Side-chain replacements in a minibinder against the ATP synthase epsilon chain

The target was the ATP synthase epsilon chain from Planctomycetota.

Target sequence: MAKSFRCRLVTPTASVFDEAVAYASIPAWDGLFGVLPGRAPILARMGAGELRVDFPDSSKGEGGSRSYFVEGGFVQMAGEQLTVLAERATPAEQLSATDAQKELDALMARSIPDGAKDRQAQVDRLNRDRQCARQKIALARAQKGI

Starting binder sequence: MKKRYRRYKIRFEDEEITIDIDEDEEDDDDHEFVKFIIKMLKPRYGDGFEIEIEEDIVELDEEEFEELVKEFNEFLERLLEN

All structures and binding changes described here were computed, and none was measured.

The first design carried the replacement M40K, and against the starting binder, which served as the baseline, its predicted binding was far weaker. M40, on the binder's first helix, had rested against P12 in a target loop. With lysine there, no reliable bound arrangement emerged, perhaps because a charged group is costly to bury against a nonpolar proline ring.

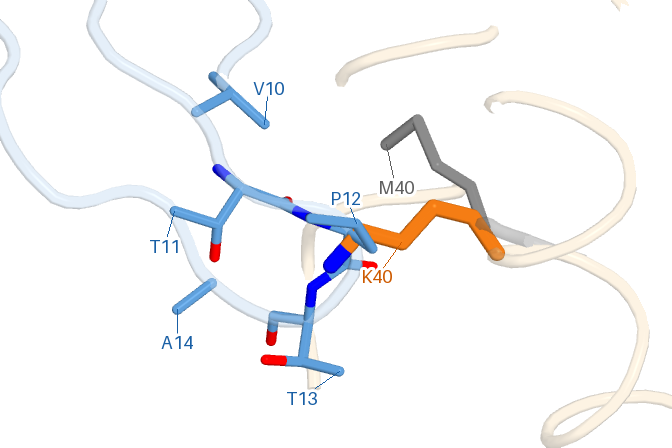
M40K, laid onto the earlier design's pose near target residues V10 to A14, with the old side chain in gray, the new one in orange and the target in blue. Each close-up shows one of several predicted models, with close polar atoms joined by dashes; a bond that most other predictions lack is treated as absent in the text.

Introducing E77D on the binder's second helix was predicted to leave binding intact. The glutamate had formed salt bridges with target R6 and R8, whereas the shorter aspartate reached only R8. Pairing with R6 appeared dispensable, and the baseline stayed as it was.

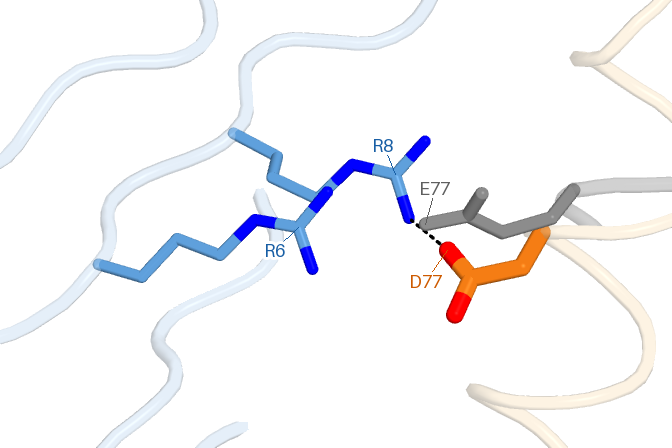
E77D beside target R6 and R8.

Next to the baseline, the K39R variant was expected to bind about equally well. On the first helix, lysine had touched target P12 and E87 and formed a salt bridge with the latter. Arginine kept the bridge but lost the packing, and binder F72 lost contact with target L85. The conserved positive charge may have been what mattered. K39 was retained.

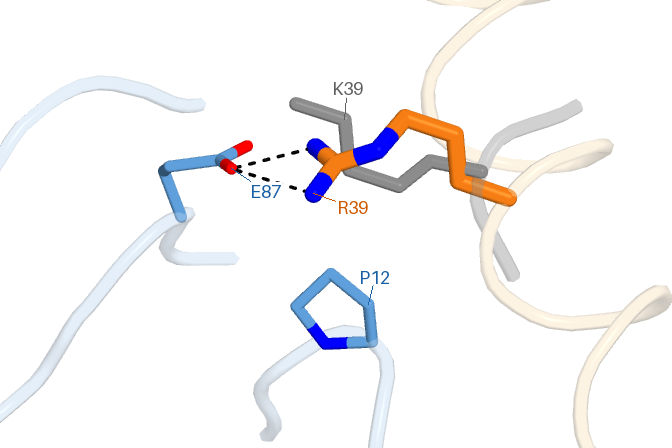
K39R with target P12 and E87.

With M40S and F72H together, predicted binding was far weaker than that of the baseline, and no dependable pose was found. Binder M40 had covered target P12, while F72, on the second helix, had lain against target L85. Both replacements put polar groups at nonpolar contacts, a plausible cause of the loss, although their effects could not be separated.

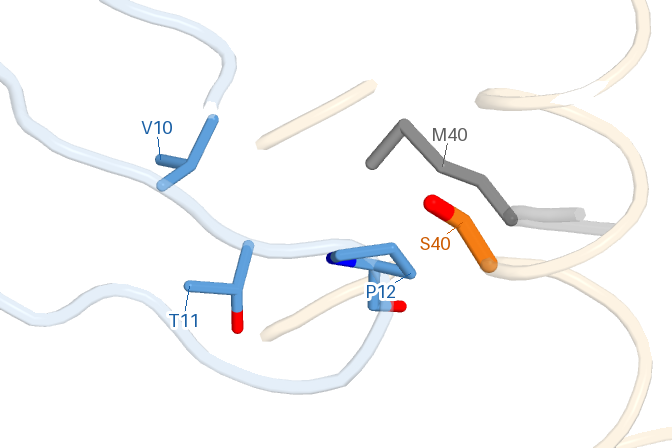
M40S near target V10, T11 and P12.

Replacing L80 with methionine left modelled binding essentially unchanged. Near the end of the second helix, both side chains lay against target V10 and A14, suggesting that this patch accepted more than one hydrophobic shape. A new contact between binder F65 and target I42 brought no evident benefit, and leucine stayed.

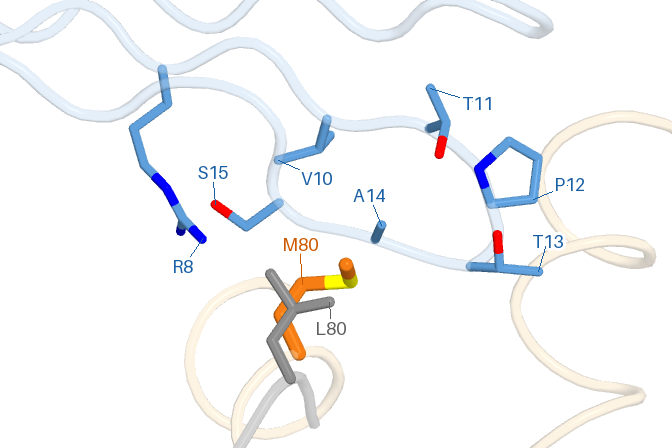
L80M against target V10 and A14 and their neighbors.

Compared with the baseline, the variant combining F36N and N73Y was predicted to bind far worse, and it could not be placed convincingly on the target. F36, on the first helix, had spanned target P12, L85, A86 and E87, and N73, on the second, had hydrogen-bonded to target Q76. Removing the broad aromatic surface, or putting a bulky ring at a small polar site, could each have been responsible.

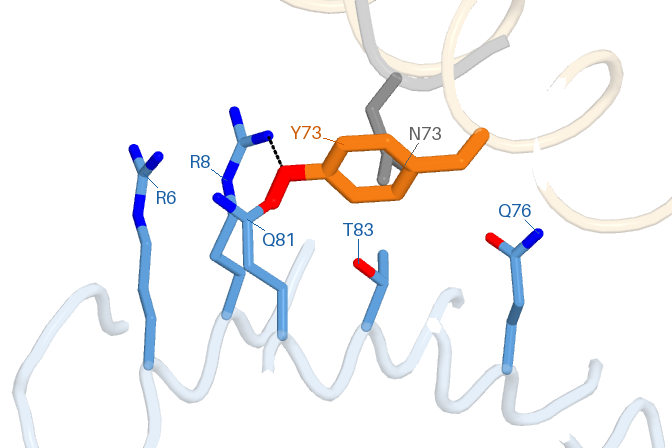
N73Y among target R6, R8, Q76, Q81 and T83.

For F65Y, computed binding was stronger than for the baseline. Both rings sat on the second helix against P41 in a target loop, and the added hydroxyl made no identified hydrogen bond. Elsewhere, binder K39 stopped packing against target E87, and binder F72 against target L85. The contacts therefore did not explain the gain. This design became the baseline.

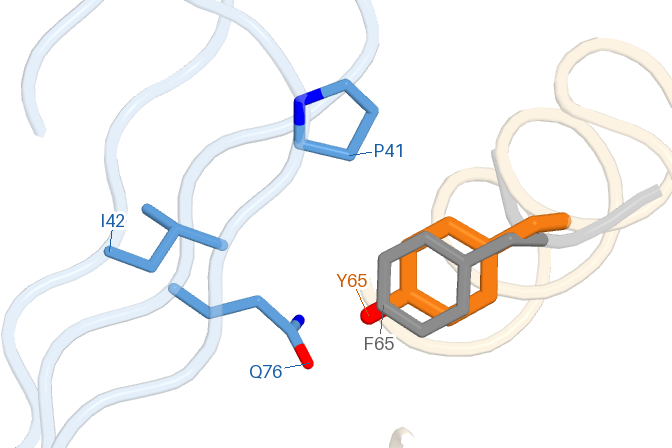
F65Y near target P41, I42 and Q76.

Introducing E66I at the neighboring position raised predicted binding. Isoleucine lay against target P41 just as glutamate had, while binder I21 lost contact with target L43. A proline ring offers no partner for a carboxylate, so a branched hydrocarbon probably suited this surface better. I66 joined Y65 in the baseline.

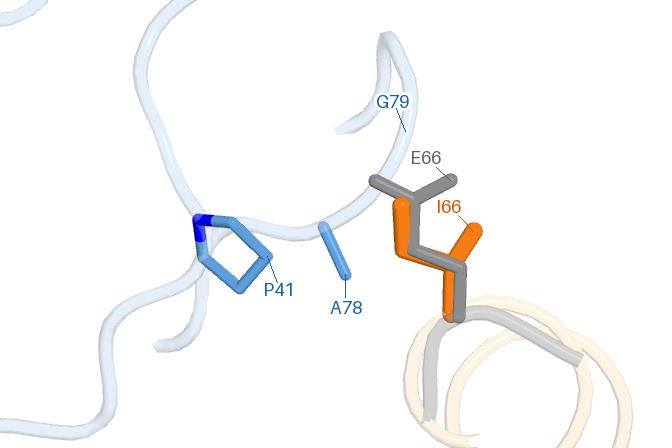
E66I beside target P41, A78 and G79.

Next to this baseline, a design with E32D and F36Y was modelled as binding equally well. On the first helix, E32 had leaned on target F74, whereas aspartate formed a salt bridge with target R45. Tyrosine kept the phenylalanine's contacts with target P12, F74, L85, A86 and E87, lost G73, and added a hydrogen bond to the A86 backbone. The new polar interactions may only have repaid the cost of displacing water. Neither replacement was carried forward.

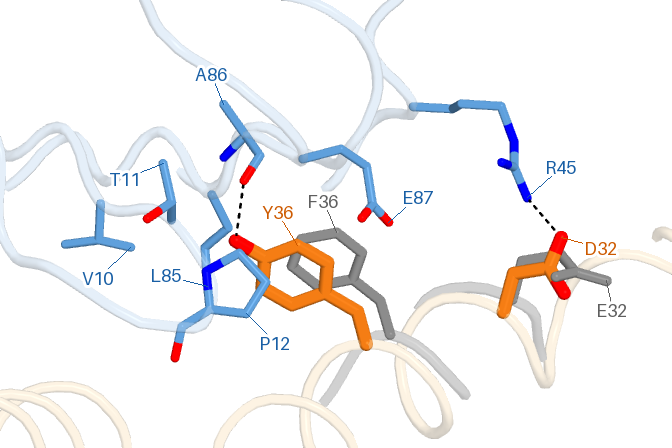
F36Y and E32D with target P12, R45 and L85 to E87.

V69I gave far weaker predicted binding than the baseline. On the second helix, both valine and isoleucine touched target Q76 and A78. The variant even gained contacts, from binder I21 to target L43 and from binder F72 and N73 to target Q76, so lost contacts could not account for the result. One possibility was that the extra carbon crowded a closely fitted site. Valine was kept.

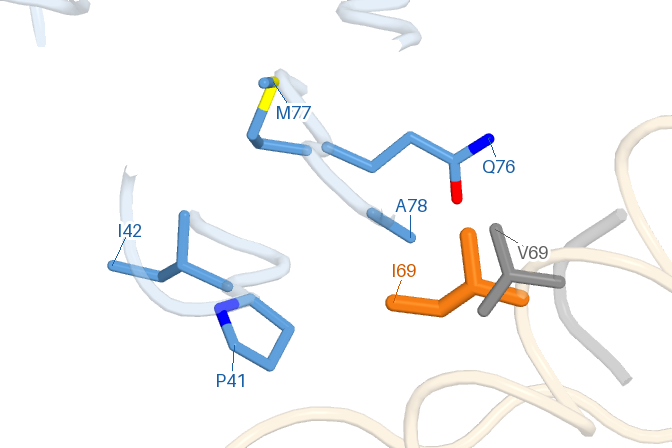
V69I near target Q76, M77 and A78.

The replacement L80F was expected to leave binding much as it was. The ring kept leucine's contacts with target V10 and A14 and extended to S15. Binder M40 also reached target L85, while binder D29 lost its salt bridge with target R45. Covering more of this patch gave no net advantage, and the baseline was unchanged.

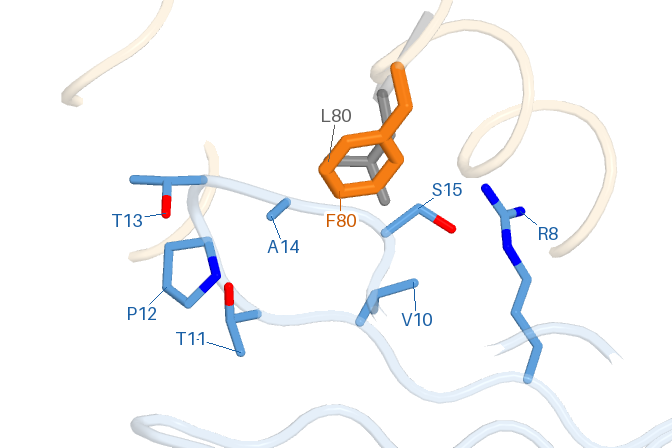
L80F over target V10 to S15.

Relative to the baseline, the variant with both F36Y and L80F was predicted to bind about as well. Y36 again hydrogen-bonded to the backbone of target A86, but it packed only against F74, L85 and E87, giving up P12, G73 and the packing with A86. F80 added target T13 and S15 to V10 and A14. Gains and losses may have balanced, and the pair was not adopted.

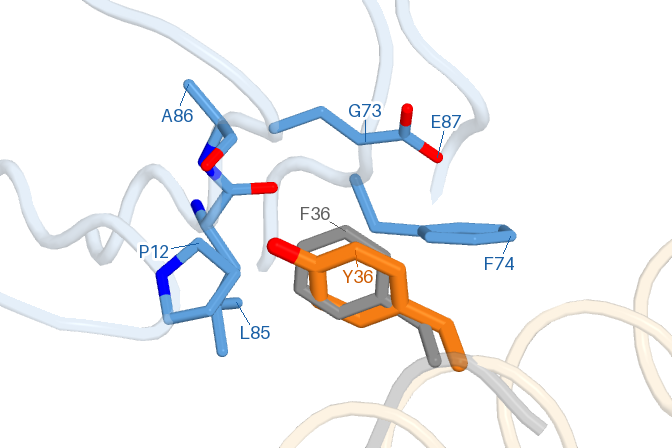
F36Y among target P12, G73, F74 and L85 to E87.

D28S combined with Y65F made computed binding far weaker than the baseline's. D28, on the first helix, had no consistent target contact, and serine only grazed target R45. F65 still lay against target P41, while binder F36 lost target F74 and binder F72 gained target Q76. Undoing the earlier tyrosine replacement could have contributed, as could removing a negative charge near R45, but this design did not distinguish the two.

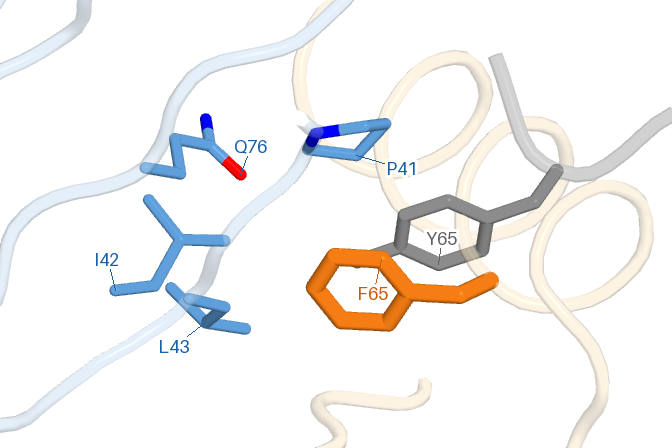
Y65F near target P41, I42, L43 and Q76.

Introducing E32R and F36R sharply lowered predicted binding and left no credible bound pose. Binder E32 had touched target F74, and F36 had covered the surface from target P12 to F74 and L85. The pair put positive charges on a largely nonpolar patch close to target R45. Poor packing and charge repulsion were both plausible, and neither replacement could be blamed alone.

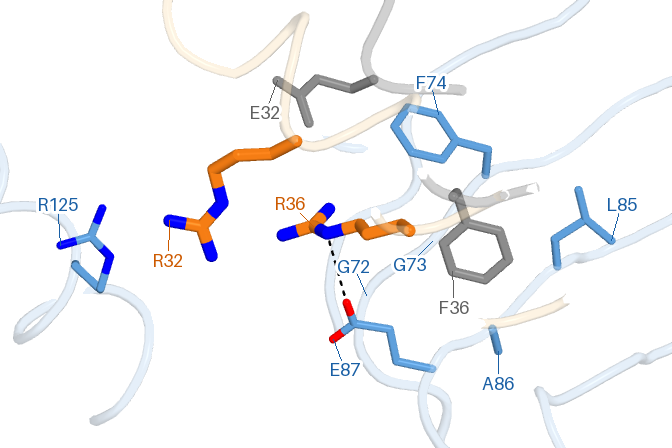
F36R and E32R near target G72 to F74, L85 to E87 and R125.

Next to the baseline, the design with D29F and F36Y was predicted to bind better. On the first helix, D29 had formed a salt bridge with target R45. Phenylalanine instead spread across target L43, A44, R45 and F74, and binder D28 took over the bridge. Y36 kept most of the old ring's contacts and hydrogen-bonded to the target's A86 backbone. The pair thus seemed to add nonpolar coverage without sacrificing charge pairing. Earlier designs containing F36Y had been neutral, but D29F was never tested alone, so the gain belonged to the combination. Both entered the baseline.

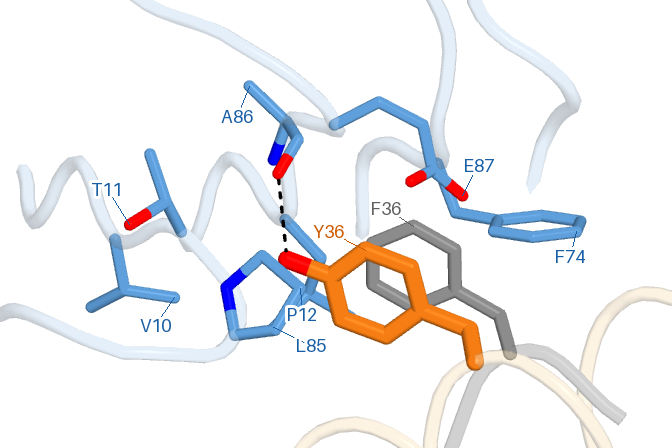
F36Y with target P12, F74 and L85 to E87.

With E32A and F72R, modelled binding was far weaker than for the new baseline. Binder position 32 only brushed target R45 and F74, before and after. F72 had scarcely reached target Q76, and arginine hydrogen-bonded to it. Binder E77 and L80 gained packing with target R8 and T13, respectively, while N73 lost target Q81. These shifts did not readily explain so large a drop. The pair did make the binder more positive against an arginine-bearing surface, which may have been unfavorable.

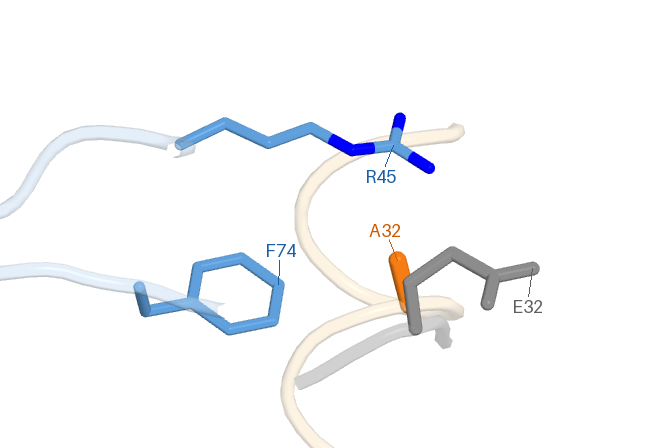
E32A beside target R45 and F74.

Introducing M40L was predicted to preserve binding. Leucine rested on target P12 as methionine had, and binder K39 regained packing with target E87. Taken with the lysine and serine designs, this suggested that position 40 needed a sizeable hydrophobic side chain rather than methionine specifically. The baseline kept M40.

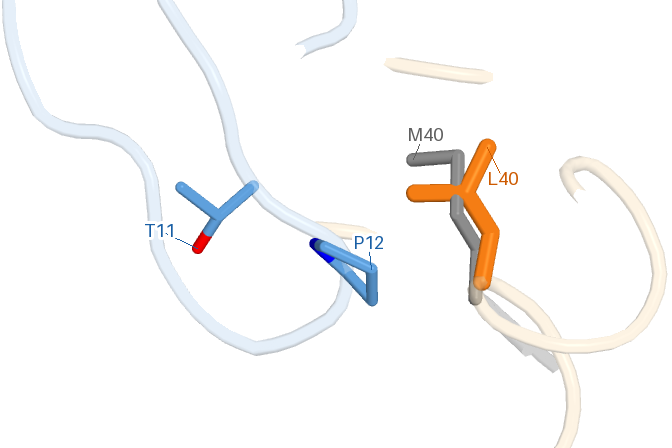
M40L next to target T11 and P12.

Against the baseline, the variant carrying E32D and L80F was expected to bind equally well. D32 turned a marginal contact into a salt bridge with target R45, but binder D28 lost its own, so the arginine apparently just changed partners. F80 reached target A14 and S15, whereas leucine now touched only V10. Neither replacement was kept.

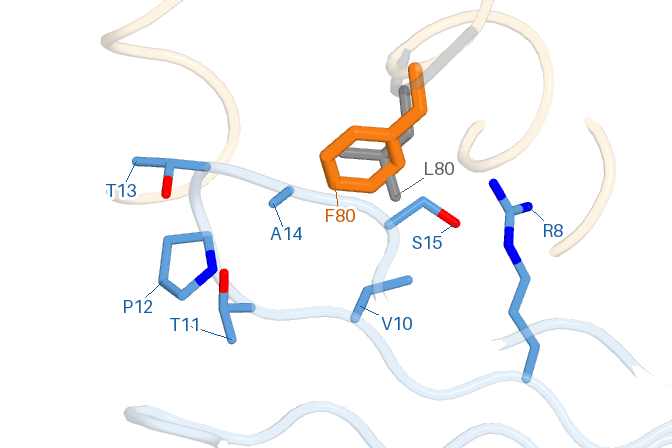
L80F along target V10 to S15.

K39R, made on this baseline, gave equivalent predicted binding. Arginine preserved both the contact with target P12 and the salt bridge with target E87, and binder M40 gained contact with target L85. Either basic residue again seemed adequate, and lysine remained.

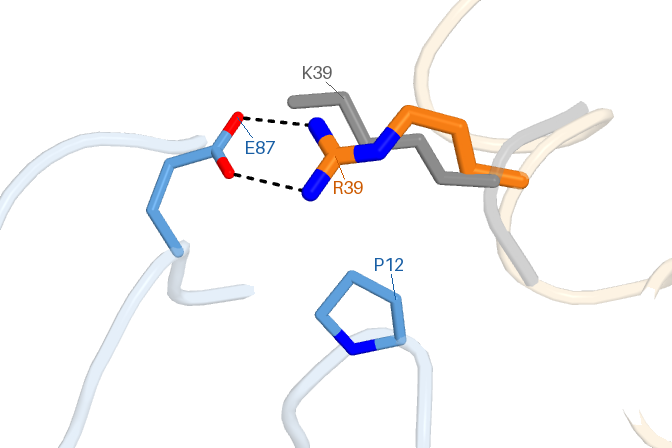
K39R between target P12 and E87.

The best design overall carried D29F, F36Y, F65Y and E66I. It had a confidently modelled interface and was predicted to bind far better than the starting binder.

Final binder sequence: MKKRYRRYKIRFEDEEITIDIDEDEEDDFDHEFVKYIIKMLKPRYGDGFEIEIEEDIVELDEEEYIELVKEFNEFLERLLEN

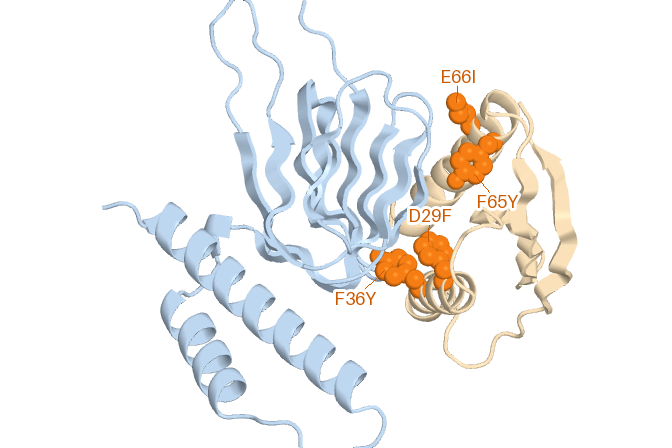
The final complex, with the target in pale blue, the binder in pale orange and the side chains that differ from the start as orange spheres.

The predictions favored a first helix that laid aromatic side chains, F29, F33 and Y36, across the target's nonpolar surface at L43, F74, L85 and P12. Position 36 appeared to accept phenylalanine or tyrosine, and position 40 accepted methionine or leucine against target P12. On the second helix, they favored tyrosine at 65 and isoleucine at 66 against target P41, with valine at 69 against target Q76 and A78. Position 80, over target V10, tolerated leucine, methionine or phenylalanine.

Around this core, the predictions were consistent with complementary charges: an acid at binder position 28 or 32 for target R45, lysine or arginine at 39 for target E87, and acids at 77 and 81 for target R6 and R8. They argued against lysine at 40 and against enlarging V69 to isoleucine. Less certainly, since the replacements came in pairs, they disfavored asparagine or arginine at 36, serine at 40, histidine or arginine at 72, tyrosine at 73, and loss of the acids at 28 and 32. Extra contacts alone were no assurance of stronger predicted binding.